# Nanobody replacements at the helical face of an HPt domain

The target is a bacterial protein containing an HPt (histidine phosphotransfer) domain. The site centres on an acidic helix, where Asp15, Glu16, Glu19, Asp22 and Glu26 surround the hydrophobic Leu18, Leu20, Leu23 and Val27. Arg104, near the target's C-terminus, lies to one side.

Target sequence: MNFKESAENLGLEEDEYLELIDLFVEVGKTDLDKLQSGIDDENAEEVAKAAHSLKGASGNLGLMEFFQIAKKIEEKGRNGQLEGTAEATRALKERLKAVAEFSRSA

Starting nanobody: QVKLEESGGGLVQAGGSLRLSCAASGRTFSIRFMGWFRQTPGKERELVAAILSRTGAAHYADSVKGRFTISRDNAKSTVYLQMNSLKPEDTAVYYCAAKLLREQSLYWGPGTQVTVSS

A model of the two together, with the target as the first chain:
Amino acid sequence: MNFKESAENLGLEEDEYLELIDLFVEVGKTDLDKLQSGIDDENAEEVAKAAHSLKGASGNLGLMEFFQIAKKIEEKGRNGQLEGTAEATRALKERLKAVAEFSRSA
Amino acid sequence: QVKLEESGGGLVQAGGSLRLSCAASGRTFSIRFMGWFRQTPGKERELVAAILSRTGAAHYADSVKGRFTISRDNAKSTVYLQMNSLKPEDTAVYYCAAKLLREQSLYWGPGTQVTVSS
């Protein structure tokens, strides 16, 4: 994960990019809670909707590992196939923690 | 290291407006964003709106887009939430929050009640 490179790709100073990352972390916590709730309720539409939001936000910031996992969960939700989405959601939670830690250390 | 104080809450009829204010004091130069969260009993706090310190860009929850506007007065380290077209479902305690550089947790104000009657 290279925040300097990602910031340059977006035409932003690094500290401006880090503001977006910090906001992403807070919004992402909410979206992950919604995602988990959808999984717990076996609500594929809710799963797809929450994953779509996470995919869009992470893609806009160049967080491509996060983006790819969220994209897969979205596809599974749209197909009504929730097998494996709990494990993928745990991976997103760990990735969000890592993003937060990198931002704090920067 | 920052102190946040909200004001402007109260009782309003559906369709009405309120303007919330949040003044920050202390080490305000470290703030990455300020924003508003809200909480109803039995639910988690949800982000309503945020404004980024450097870019000034605003973010809104889908439920409030087009009705709420966040703004800031850079000279006073104060953010405002203009809430128009209020609905009973907007009833909540509204908390001002700040995210500081190199800190993981948010700083919170004490909260202000907004009640929208039908």

Numbering is sequential along each chain, with no antibody scheme applied. All structures and binding effects here are computed and would need testing at the bench. Each candidate is built on and compared with the template, the best design so far. Replaced residues are always the nanobody's.

## Arg54Ser

The first candidate has serine in place of Arg54, a CDR2 residue that forms a salt bridge with target Asp15 and lies against Glu19. With serine, predicted affinity falls. The backbone hydrogen bond to Glu19 survives and serine adds its own, but this apparently cannot repay the lost charge pair.

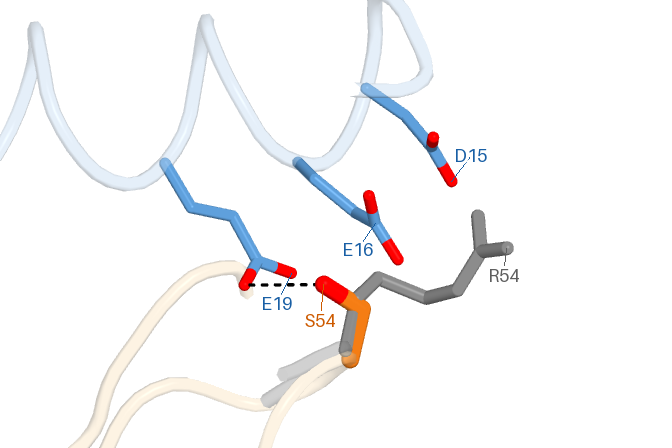
Serine in place of Arg54 near target Asp15, Glu16 and Glu19, with the old side chain gray, the new one orange and target residues blue. Dashes in these pictures mark polar contacts in a single prediction; the text counts only contacts that most of the models share.

## Phe33Arg, Arg102Glu and Glu103Gln

Here we have arginine in place of Phe33, glutamate in place of Arg102 and glutamine in place of Glu103. Phe33, in CDR1, covers target Asp22, Leu23 and Glu26; in CDR3, Arg102 rests against target Arg104 and Glu103 grazes it. The combination is a large predicted loss for binding, with no reliable docking. Losing the ring could contribute, but the three effects cannot be separated.

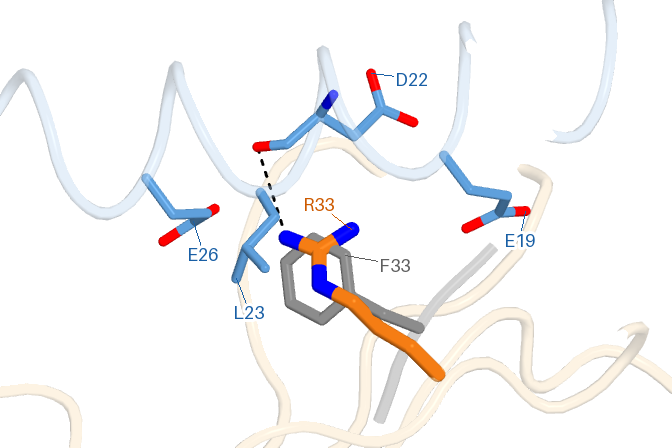
Arginine in place of Phe33, near target Asp22, Leu23 and Glu26.

## Arg32Lys, Ala50Leu and Gln104Asn

This candidate carries lysine in place of Arg32, leucine in place of Ala50 and asparagine in place of Gln104. Arg32, in CDR1, lies along target Leu18 and Glu19 and pairs with Asp22. Ala50 just reaches target Leu23, and Gln104 meets target Arg104. Introducing all three is expected to lower binding sharply. The complex is unresolved, so altered salt-bridge geometry and crowding at position 50 are only possibilities.

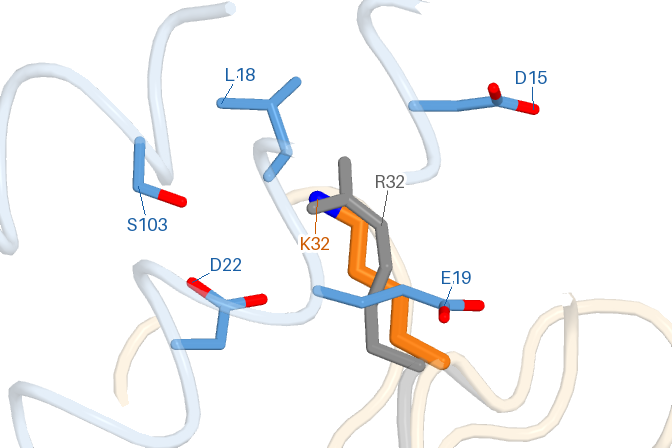
Lysine in place of Arg32, overlaid on the template's pose near target Leu18, Glu19 and Asp22.

## Arg102Pro

Next comes proline in place of Arg102, the CDR3 neighbour of target Arg104. With proline, modelled affinity drops steeply and the placement becomes uncertain. Proline restricts the backbone and removes its amide hydrogen, so it may distort the loop as well as lose a contact.

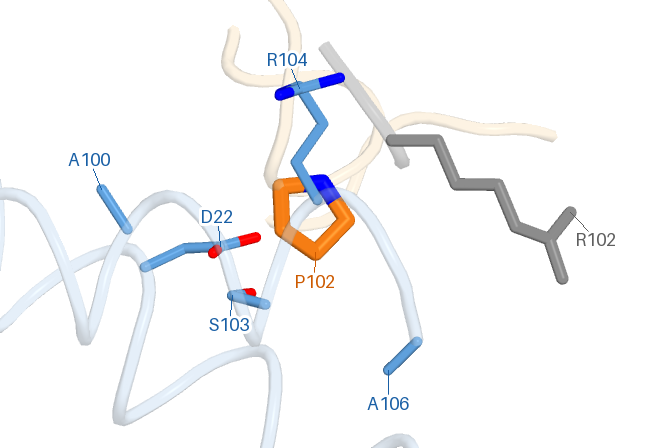
Proline in place of Arg102, overlaid on the template's pose near target Ser103, Arg104 and Ala106.

## Thr55Leu

In CDR2, leucine in place of Thr55 alters a residue touching only target Glu16. The replacement is a predicted gain for binding and becomes the template. Leucine keeps Glu16, reaches Leu20 and makes a backbone hydrogen bond to Glu19, although the nanobody's Phe33 loses Leu23. The longer nonpolar side chain probably helps by covering Leu20.

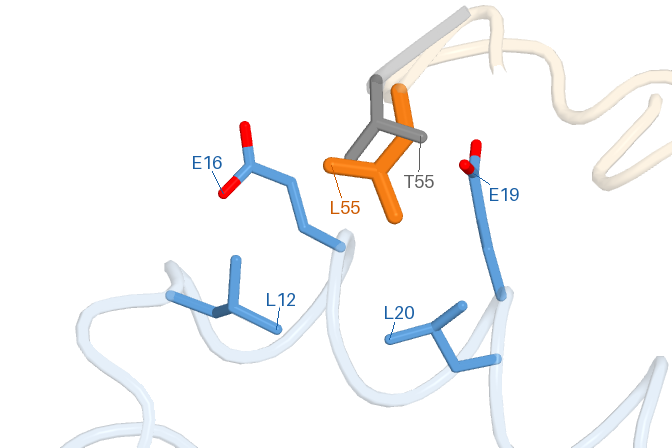
Leucine in place of Thr55, near target Glu16, Glu19 and Leu20.

## Leu55Asp

Aspartate in place of Leu55 changes that same contact with target Glu16 and Leu20. Introducing it is predicted to weaken binding greatly, and no dependable complex emerges. A carboxylate would cover Leu20 poorly and face repulsion from Glu16 and Glu19.

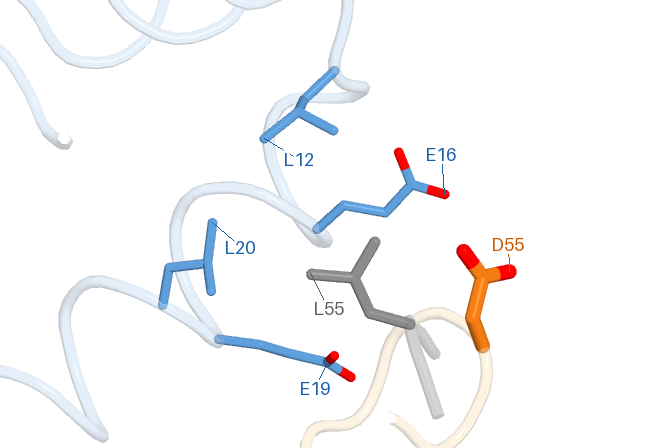
Aspartate in place of Leu55, overlaid on the template's pose near target Glu16, Glu19 and Leu20.

## Leu55Asn

Asparagine in place of Leu55 puts a neutral amide where leucine meets target Glu16 and Leu20. With it, computed affinity falls a long way and docking is unsettled. Repulsion alone therefore seems insufficient to explain the aspartate result: both replacements give up nonpolar surface.

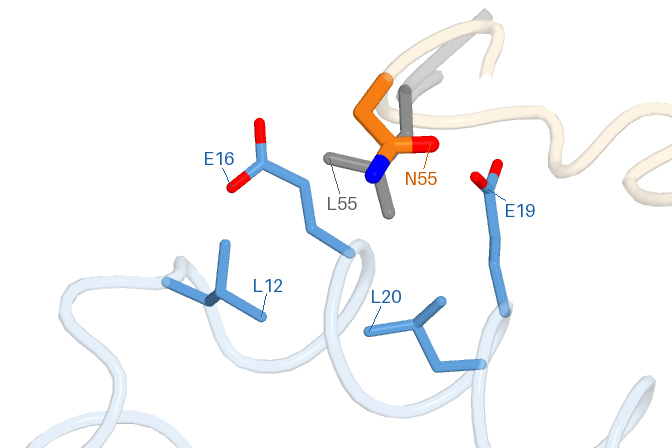
Asparagine in place of Leu55, overlaid on the template's pose near target Glu16, Glu19 and Leu20.

## Arg54Gly

This candidate has glycine in place of Arg54, which in the current template pairs with both target Asp15 and Glu16 and still contacts Glu19. Glycine is a heavy predicted loss for binding, leaving no clear binding mode. As with serine, the missing positive charge is a likely cause, and glycine may also loosen CDR2.

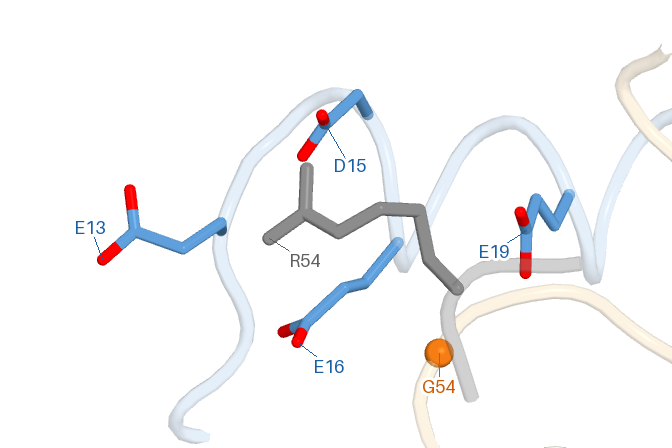
Glycine in place of Arg54, overlaid on the template's pose near target Asp15, Glu16 and Glu19.

## Phe33Val, Leu52His and Arg54Lys

Now we have valine in place of Phe33, histidine in place of Leu52 and lysine in place of Arg54. Phe33 touches target Asp22 and Glu26, Leu52 of CDR2 sits on Glu19, Leu20 and Leu23, and Arg54 bridges Asp15 and Glu16. Introducing the set should, by prediction, lower binding severely. The model cannot place it reliably. A polar ring may suit the target's leucines badly, but no replacement is isolated.

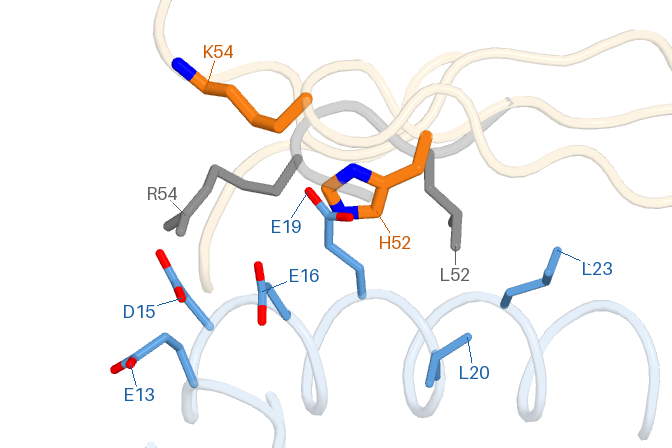
Histidine in place of Leu52 and lysine in place of Arg54, overlaid on the template's pose near target Asp15, Glu16, Glu19, Leu20 and Leu23.

## Arg32Ile, Phe33Leu and Arg102Glu

This set comprises isoleucine in place of Arg32, leucine in place of Phe33 and glutamate in place of Arg102. Arg32 pairs with target Asp22, Phe33 meets Asp22 and Glu26, and Arg102 now only brushes Arg104 and Ala106. With these, predicted affinity plunges and the orientation is undetermined. Shedding positive charge against an acidic site is a plausible, though unisolated, cause.

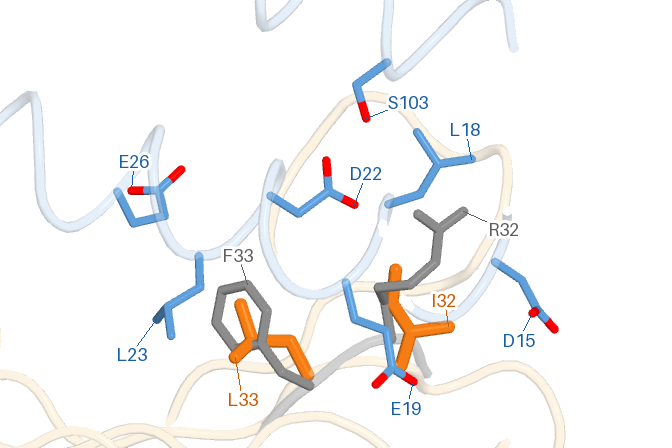
Isoleucine in place of Arg32 and leucine in place of Phe33, overlaid on the template's pose near target Leu18, Asp22, Leu23 and Glu26.

## Arg54Tyr

Tyrosine in place of Arg54 brings an aromatic ring to the position that pairs with target Asp15 and Glu16. It is a major computed loss for binding, with no trustworthy arrangement. Bulk seems no substitute for charge, consistent with serine and glycine.

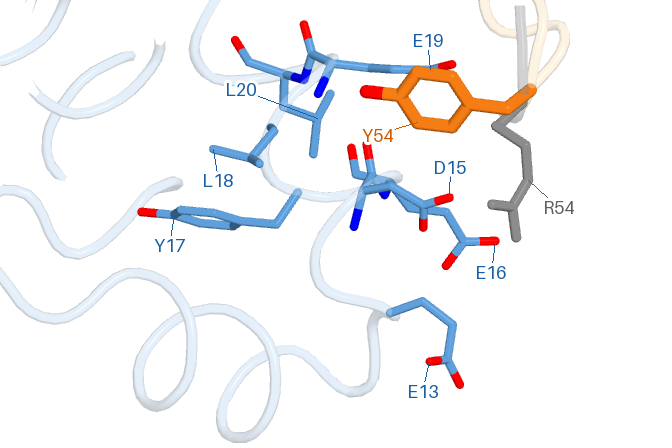
Tyrosine in place of Arg54, overlaid on the template's pose near target Asp15, Glu16 and Glu19.

## Leu106Ile

In CDR3, isoleucine in place of Leu106 reshapes a side chain resting on target Glu26. Introducing it is predicted to cut binding substantially. The nanobody shifts: isoleucine trades Glu26 for Leu23, Phe33 regains Leu23, and Arg32 stops packing against Asp22. Branching nearer the backbone may upset the fit.

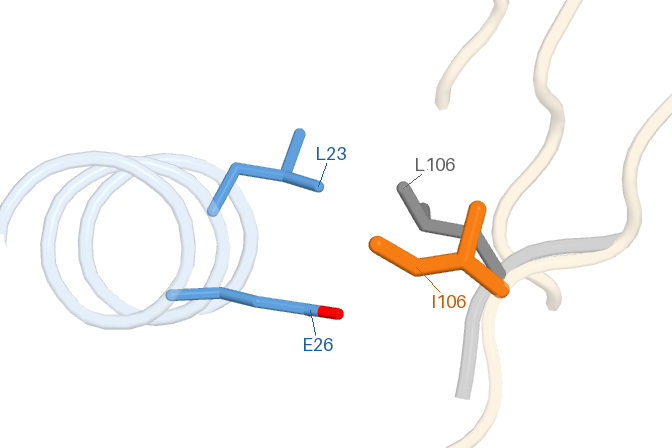
Isoleucine in place of Leu106 near target Leu23 and Glu26, with the old binder overlaid on the new pose.

## Lys99Arg

Arginine in place of Lys99 changes a CDR3 residue that forms a salt bridge with target Asp22. With arginine, expected affinity falls dramatically and no convincing complex forms. Charge is preserved, so the larger guanidinium may not fit where the nanobody's Arg32 already engages Asp22.

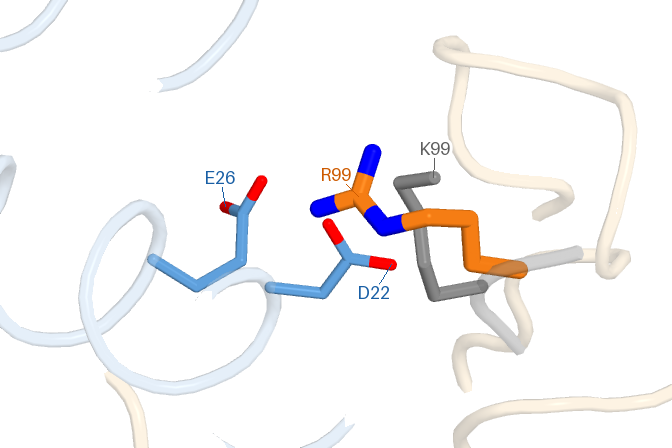
Arginine in place of Lys99, overlaid on the template's pose near target Asp22 and Glu26.

## Ala58Thr

Threonine in place of Ala58 alters a CDR2 position with no persistent target contact. It is a modelled gain for binding and is carried forward. Threonine makes no steady contact either, though the nanobody's Phe33 recovers target Leu23. Any effect is presumably indirect; the contacts do not reveal how.

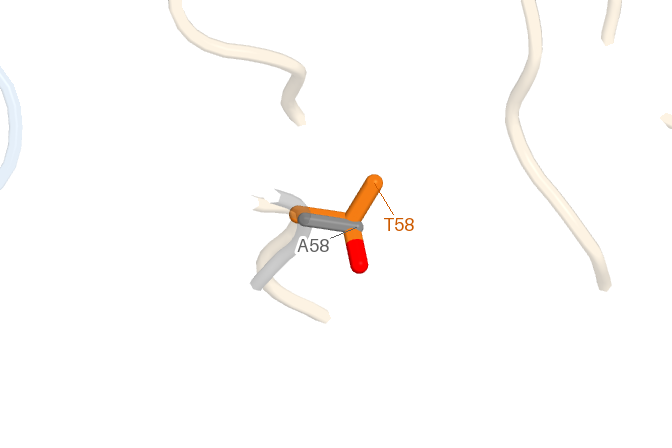
Threonine in place of Ala58, with no target residue close enough to draw.

## Phe33Tyr, Gln104Glu and Leu106His

This candidate combines tyrosine in place of Phe33, glutamate in place of Gln104 and histidine in place of Leu106. Phe33 covers target Asp22, Leu23 and Glu26, Gln104 meets target Arg104, and Leu106 meets Glu26. Introducing them is predicted to raise binding, and all three enter the template.

Tyrosine keeps Asp22 and Leu23, while histidine and now framework Phe37 touch Glu26. Glutamate lies against target Arg104, a suitable charge match, though no salt bridge appears. The nanobody's His59 loses Leu23 and Lys99 loses its salt bridge. No single replacement can take the credit.

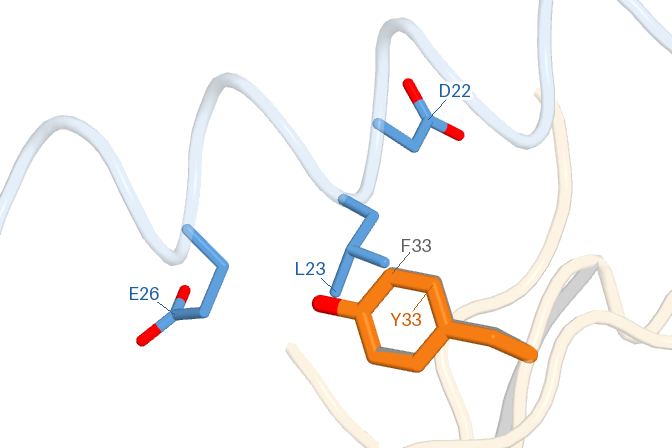
Tyrosine in place of Phe33, near target Asp22, Leu23 and Glu26.

## Phe29Ser

Serine in place of Phe29 changes a CDR1 residue without lasting target contact. With serine, predicted affinity stays about where it was, and the template is unchanged. Serine also stays clear of the target. The nanobody's Ser53 gains a backbone hydrogen bond to Glu19 and His59 regains Leu23, without evident benefit.

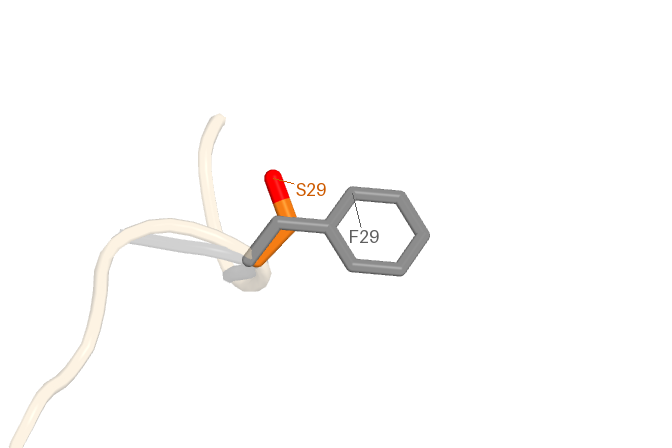
Serine in place of Phe29, with no target residue close enough to draw.

## Leu100Val

Valine in place of Leu100 shortens a CDR3 side chain with no steady target partner. It is roughly binding-neutral in the prediction and is not kept. Valine makes no stable contact either, which probably explains the tolerance.

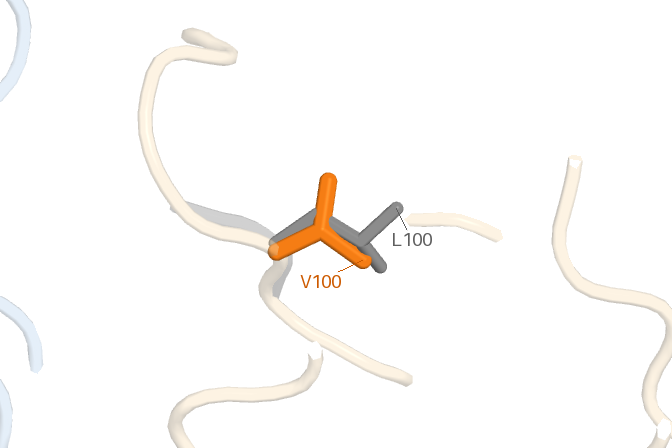
Valine in place of Leu100, with no target residue close enough to draw.

## What this target wants

The best design carries Tyr33, Leu55, Thr58, Glu104 and His106. It is predicted to bind far better than the start, with a confidently modelled interface.

Final nanobody: QVKLEESGGGLVQAGGSLRLSCAASGRTFSIRYMGWFRQTPGKERELVAAILSRLGATHYADSVKGRFTISRDNAKSTVYLQMNSLKPEDTAVYYCAAKLLREESHYWGPGTQVTVSS

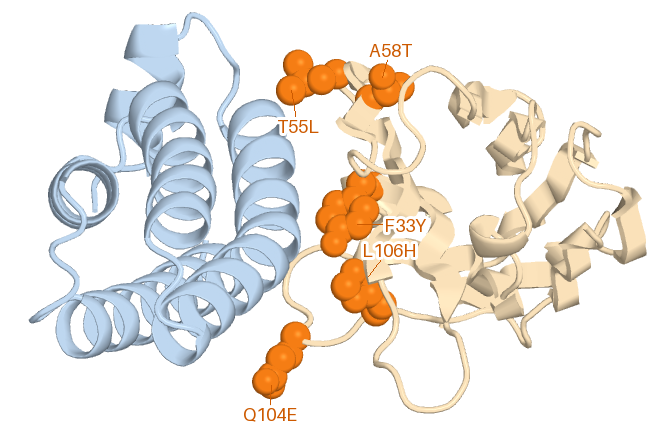
The final complex, with the target pale blue, the nanobody pale orange and side chains differing from the start as orange spheres.

The predictions favor positive charge facing the target's acids and nonpolar contact over its leucines. In the final model, the nanobody's Arg54 pairs with target Glu13 and Asp15, and Arg32 with Asp22, which Lys99 also touches. Leu52 and Leu55 cover target Leu20, Leu52 and Tyr33 cover Leu23, and His59 meets Val27. The case for an aromatic ring at 33, and for Arg32 and Leu52, rests on contacts and combined replacements.

Around this core, the nanobody's Phe37 and His106 meet target Glu26, Glu104 meets Arg104, and Arg102 hydrogen-bonds to the backbone of Ala106. Thr58 is favored despite making no steady contact. Framework Glu44 remains close to target Asp33, an untested like-charge pairing.

The predictions argue against uncharged residues at 54, aspartate or asparagine at 55, and proline at 102. Even conservative replacements, arginine at 99 and isoleucine at 106, fare badly, suggesting that shape matters alongside chemistry.